User: The target is an RNA polymerase sigma-70 region 4 domain-containing protein from Bacteria candidate phyla.

Target sequence: MAKKWSEEDMGFLRNNFLYRSNGELAKHFGVTRKSIETKLRRMGLKRGDKLPRNRVETRKRLSAAQEQRLRKQAIKLLEAGLKSISIGKKKEAKWQLARVIREYPDIVDIASVAREYMQRLKTE

Starting binder: SEADKLAYNIQRKLMRMRANIERTSAEEFREFAREMRELLEELRKLSEADYRLAKGLFYNLVAAARSVFRRKAAQ

Modelled complex:
Amino acid sequence: MAKKWSEEDMGFLRNNFLYRSNGELAKHFGVTRKSIETKLRRMGLKRGDKLPRNRVETRKRLSAAQEQRLRKQAIKLLEAGLKSISIGKKKEAKWQLARVIREYPDIVDIASVAREYMQRLKTE
Amino acid sequence: SEADKLAYNIQRKLMRMRANIERTSAEEFREFAREMRELLEELRKLSEADYRLAKGLFYNLVAAARSVFRRKAAQ
């Protein structure tokens, strides 16, 4: 049975395909890796130079202490952005989310959330 | 909005647990996860989009926790 791809699903793919492997994306949607390959191809989403292996795979090479330090920093900034959203401070939220995306791309789960909220704020 | 406030609260808790997972016992995490599933259901009632994002963070946290607890058990 083929998966129905909603606009939300496609937004997630556009915002995350450079930062999550096809295997990770497949797990997220409950589909096969092949389904992700096919959908990305149909959307015209190419990784250019193959997935930036150093960005994703090199995070496995960062020390646990280095990753933890960056993660704590990224979390504090994302928390501020989400708090700003929750109290209606849209300009502050956009600035904070943009910083997460730009400064902490290697903390993939945090950057992914930041991208999703940034996209929502831009369409409002 | 009510959804934005609940989403903030849930995601803040998930992110903070992720940062503290190395110092969290398996029992503490199980209690936390039980509570998070309840909050995620409440968020789902308010916003499917926020629920999907928070659920993604939650599943990533569960995977990280399993990795941490497996490593500790091997020591």
């Amino acid at each position: 049975m083929a998966k129905k791809w909603s606009e939300e699903d496609m937004g997630f793919l556009r915002n995350n395909f450079l930062y999550r492997s096809n295997g990770e994306l497949a797990k997220h949607f409950g589909v096969t890796r092949k389904s992700i390959e096919t959908k990305l191809r149909r959307m015209g989403l190419k990784r250019g130079d193959k997935l930036p292996r150093n960005r994703v795979e090199t995070r496995k090479r960062l020390s646990a202490a280095q990753e933890q330090r960056l993660r704590k920093q990224a979390i504090k900034l994302l928390e501020a952005g989400l708090k700003s959203i929750s109290i209606g401070k849209k300009k502050e939220a956009k600035w904070q989310l943009a910083r997460v995306i730009r400064e902490y791309p290697d903390i993939v789960d945090i950057a992914s959330v930041a991208r999703e909220y940034m996209q929502r704020l831009k369409t409002e | 909005s009510e959804a934005d406030k609940l989403a903030y609260n849930i995601q803040r808790k998930l992110m903070r647990m992720r940062a503290n997972i190395e110092r969290t016992s398996a029992e503490e995490f199980r209690e936390f996860a039980r509570e998070m599933r309840e909050l995620l259901e409440e968020l789902r009632k308010l916003s499917e989009a926020d629920y999907r994002l928070a659920k993604g963070l939650f599943y990533n946290l569960v995977a990280a926790a399993r990795s941490v607890f497996r490593r500790k058990a091997a020591q």

Model: Every structure and effect described here is computed by prediction, not measured.

User: What does R18E/D50K do to the binder?

Model: It is predicted to impair binding severely. R18, in helix 1, lies against the target's R71 despite their like charges, while D50, in helix 3, hydrogen-bonds to the target's Y117 and forms a salt bridge with R120. The mutant has no reliable placement. K50 may repel R120, but neither mutation is tested alone.

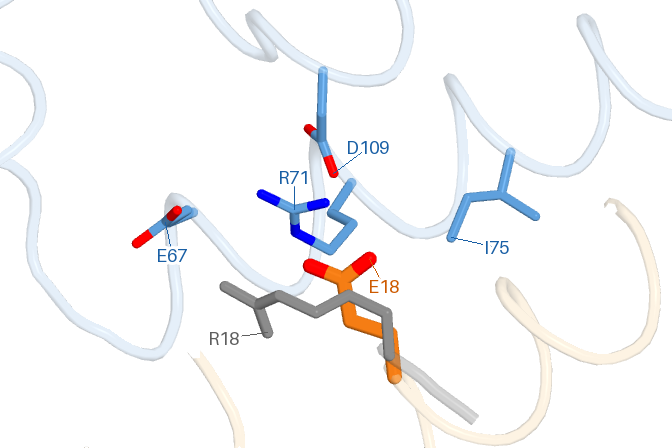
R18E near the target's R71, with the old side chain gray, the new one orange and target residues blue. Each close-up shows one of several predicted models, with close polar atoms joined by dashes; a bond that most other predictions lack is treated as absent in the text.

User: What about F69R, in helix 3?

Model: This is predicted to be helpful, and it becomes the current lead. Neither side chain touches the target consistently, and the binder's Q11 loses its hydrogen bond to the target's Y117, so the contacts don't explain the gain.

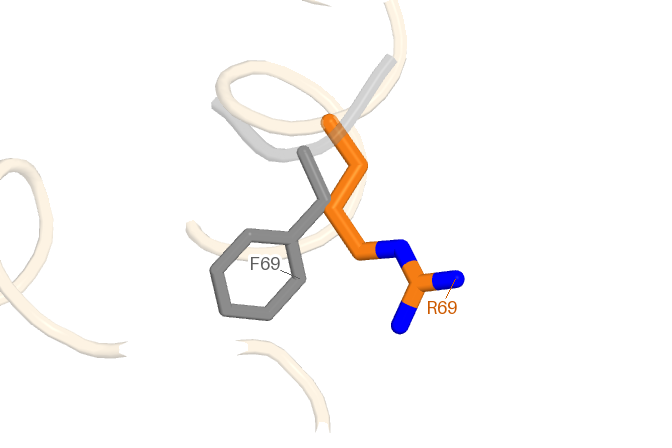
F69R, with no target residue close enough to draw.

User: And M15Y, in helix 1?

Model: The mutation is predicted to be harmful. Like methionine, tyrosine nestles among the target's I75, L78, E79 and I110. The binder's Q11 regains its hydrogen bond, but R12 and R18 lose their packing against the target's E79 and R71. The rigid ring may displace the helix.

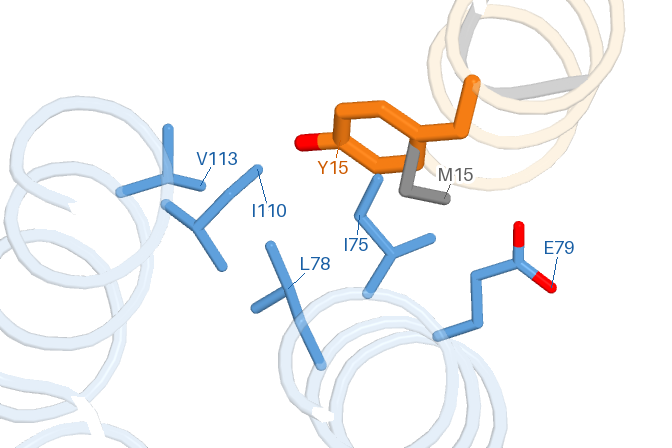
M15Y among the target's I75, L78, E79 and I110.

User: How does Y59L fare?

Model: It is predicted to be harmless but no help, so the current lead stays. In helix 3, Y59 rests against the target's E8, which leucine only grazes. That contact seems to matter little.

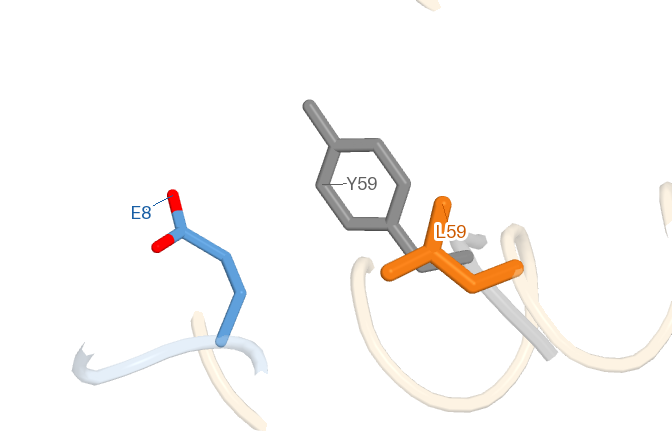
Y59L beside the target's E8.

User: What happens with D4T?

Model: D4T is predicted to impair binding sharply. At the start of helix 1, aspartate touches the target's I85 and S86, while threonine keeps only I85. The hydrogen bond to the target's Y117 also passes from the binder's D50 to Q11, suggesting a shift across the interface.

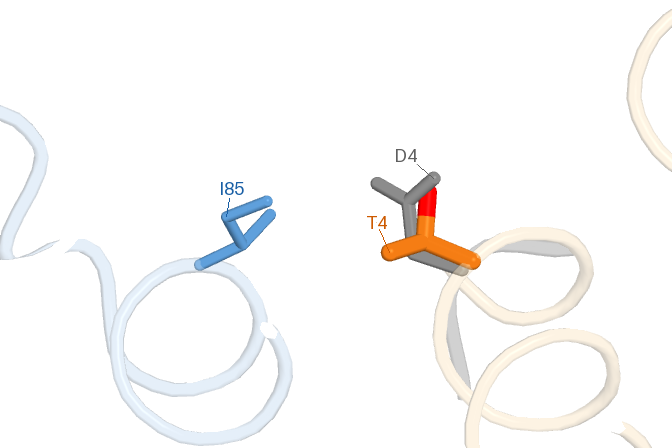
D4T beside the target's I85.

User: And M15I?

Model: Isoleucine is predicted to be very harmful. Methionine's fit against the target's I75, L78, E79 and I110 gives way to an uncertain binding position. Both residues are hydrophobic, so shape probably matters: isoleucine is shorter and branches next to the backbone.

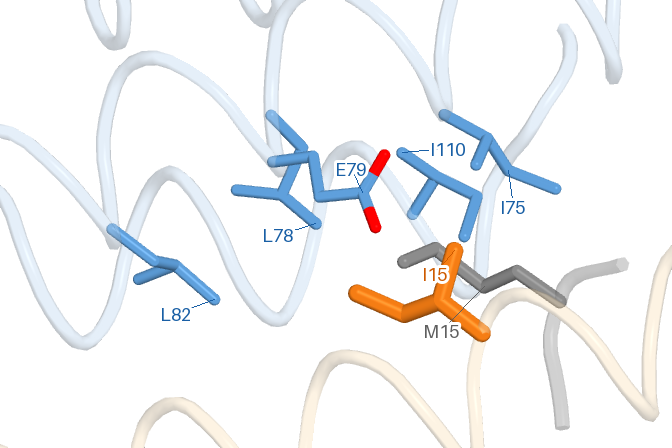
M15I near the target's I75, L78, E79 and I110.

User: What does N60T do?

Model: It is predicted to impair binding. Both side chains lean on the target's F12 from helix 3, but the binder's D50 loses its hydrogen bond to the target's Y117. The branched threonine may nudge the helix.

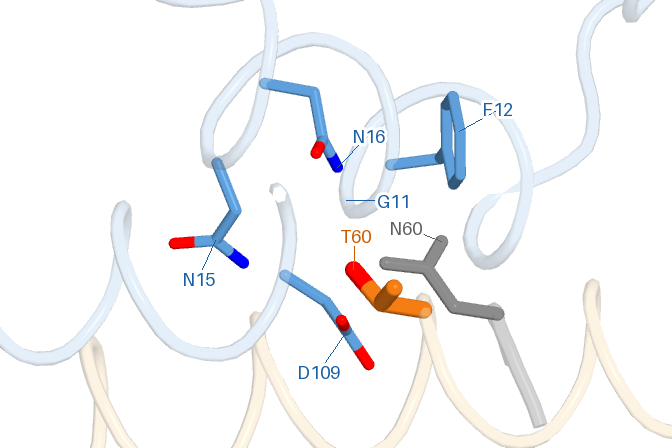
N60T near the target's F12, N15 and N16.

User: How about K55L, in the same helix?

Model: This mutant is predicted to be harmful. Lysine lies along the target's E8 and forms a salt bridge with it, whereas leucine makes no lasting contact. Losing the charge pair is a plausible cause, and the binder's D50 again loses its hydrogen bond.

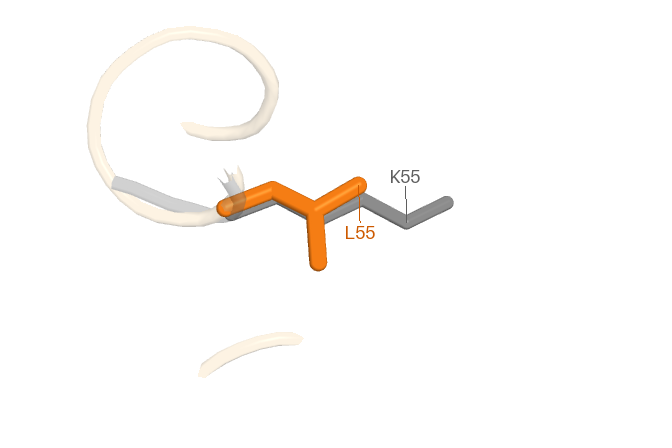
K55L, with no target residue close enough to draw.

User: What about Y8W/Y59E?

Model: Together they are predicted to impair binding greatly. In helix 1, Y8 covers the target's E79, L82 and K83. Tryptophan retains L82 and K83, reaches S86 and hydrogen-bonds to the E79 backbone. The binder's E59 leaves the target's E8 and only brushes G11, F12 and N15. Extra bulk or charge repulsion could be responsible, but their effects can't be separated.

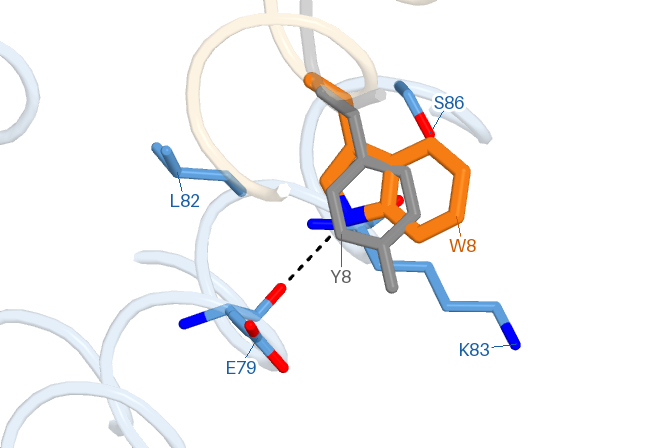
Y8W against the target's E79, L82, K83 and S86.

User: And Q11Y?

Model: The substitution is predicted to be highly harmful. Glutamine sits in helix 1 against the target's L82, and with tyrosine the complex has no dependable arrangement. There may be too little room for a ring.

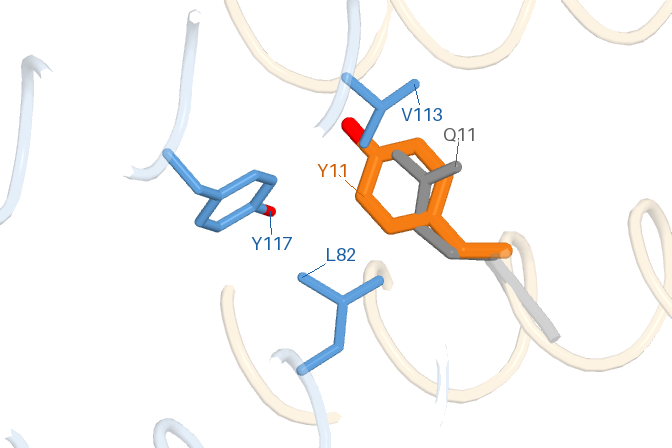
Q11Y near the target's L82, V113 and Y117.

User: What does R12Q do, one position along?

Model: It is predicted to impair binding substantially. Both residues touch the target's E79, though the binder's D4 now loses contact with the target's I85. No salt bridge is seen for arginine, but its positive charge may still suit the acidic E79.

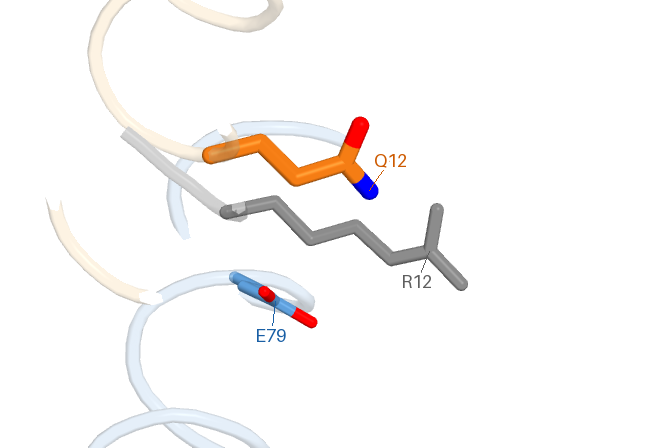
R12Q beside the target's E79.

User: How does Y59N fare?

Model: Y59N is predicted to improve binding greatly and becomes the current lead, retaining F69R. Asparagine trades tyrosine's contact with the target's E8 for a hydrogen bond to the H28 backbone. The binder's N60 bonds to that backbone too, while its L53 and A63 gain packing against the target's F12 and K27, respectively. Since leucine brings no gain here, the small amide probably matters more than removing the ring.

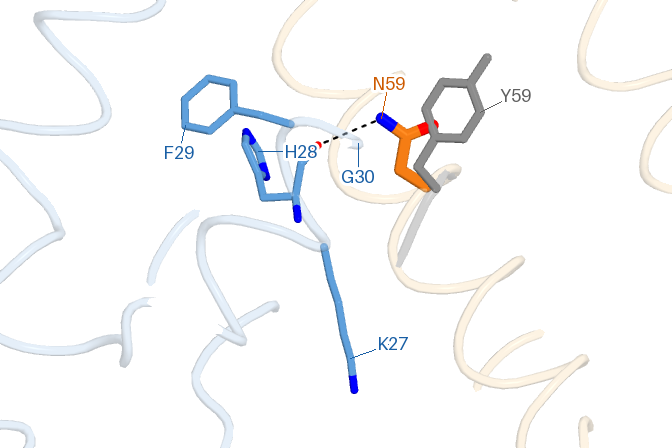
Y59N near the target's K27, H28, F29 and G30.

User: What about M15A/R16N?

Model: The pair is predicted to be very harmful. M15 fills the patch around the target's I75, L78 and I110, and R16 forms a salt bridge with the target's E79. With both replaced, no convincing complex emerges. Lost hydrophobic bulk, lost charge or both could explain it.

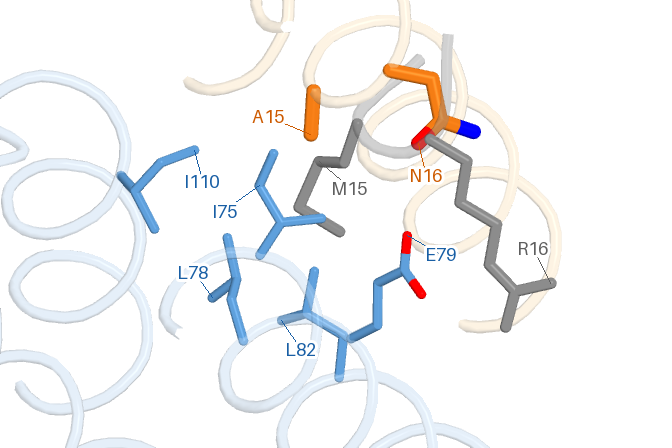
M15A/R16N near the target's I75, L78, E79 and I110.

User: And R16H?

Model: Histidine is predicted to impair binding. It hydrogen-bonds to the target's E79 where arginine forms a salt bridge. Being mostly uncharged, it is probably a poorer partner for glutamate.

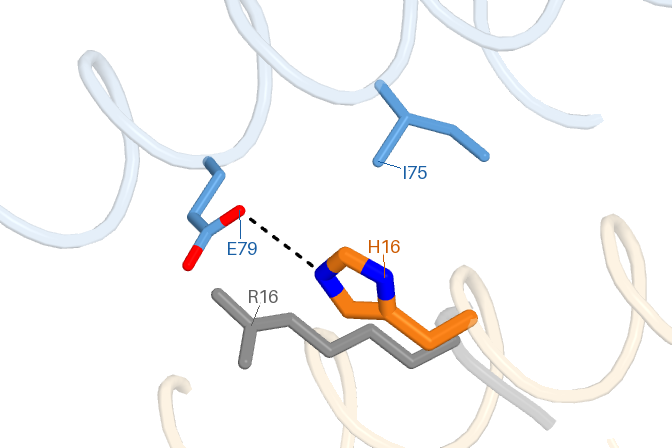
R16H near the target's I75 and E79.

User: What happens with L53F, in helix 3?

Model: This is predicted to impair binding drastically. Leucine fits among the target's F12, V113, E116 and Y117, but the mutant finds no well-defined position. The ring is probably too large for the space.

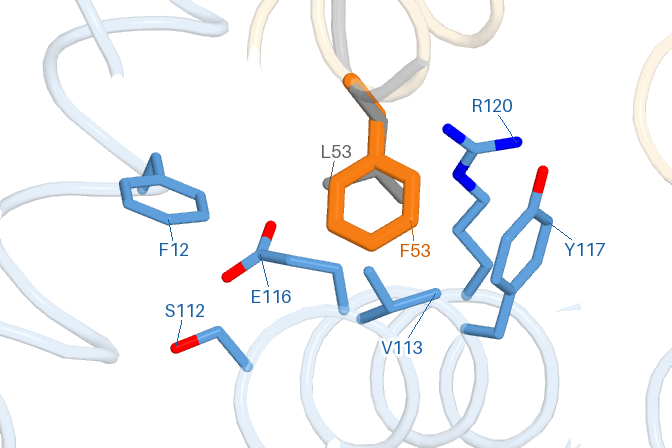
L53F among the target's F12, V113, E116 and Y117.

User: And R23K/L53I?

Model: The combination is predicted to improve binding and becomes the current lead. Position 23, in helix 1, has no persistent target contact as either residue. I53 keeps leucine's contacts with the target's V113, E116 and Y117 but loses F12. The contacts don't account for the gain, and neither mutation can be credited alone.

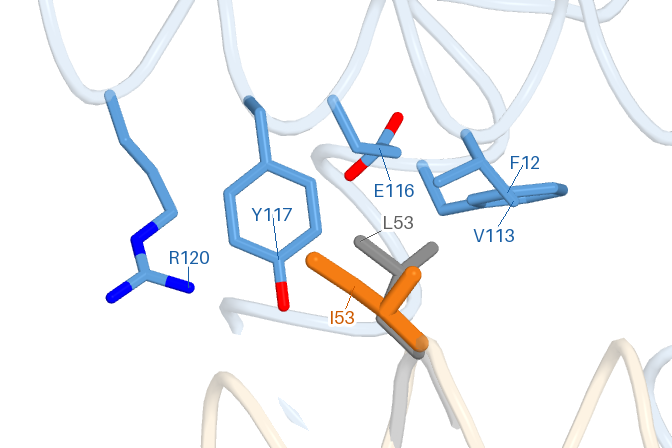
L53I near the target's F12, V113, E116 and Y117.

User: Which design is best overall?

Model: The one carrying R23K/L53I/Y59N/F69R, whose interface is confidently modelled and whose predicted binding is far better than the starting binder's.

Final binder: SEADKLAYNIQRKLMRMRANIEKTSAEEFREFAREMRELLEELRKLSEADYRIAKGLFNNLVAAARSVRRRKAAQ

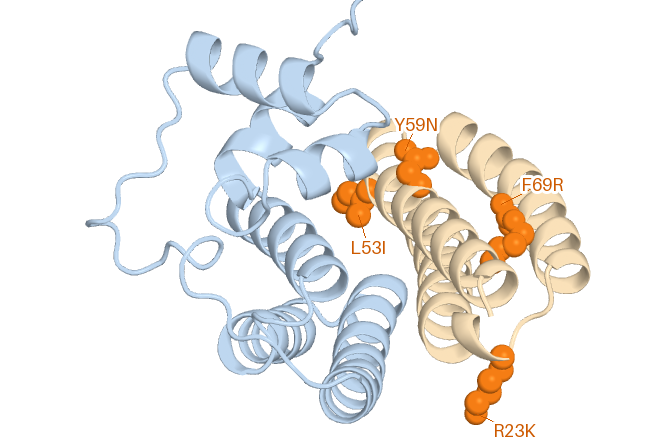
The final complex, with the target pale blue, the binder pale orange and the mutated side chains as orange spheres.

User: What does this target want from a binder?

Model: On binder helix 1, the predictions favor a flexible, unbranched methionine at 15 against the target's I75, L78 and I110, with arginines at 12 and 16 facing its E79. They also favor keeping D4, Y8 and Q11 along the target's stretch from L82 to S86.

On helix 3, they favor a medium-sized aliphatic residue at 53 against the target's V113 and Y117, and asparagine at 59 for the H28 backbone. The best design also keeps D50 paired with the target's Y117 and R120, R52 with its D9, and L57 against its V113.

The predictions disfavor aromatic rings at binder positions 11, 15 and 53, isoleucine at 15, threonine at 4 or 60, and giving up the positive charge at 12, 16 or 55.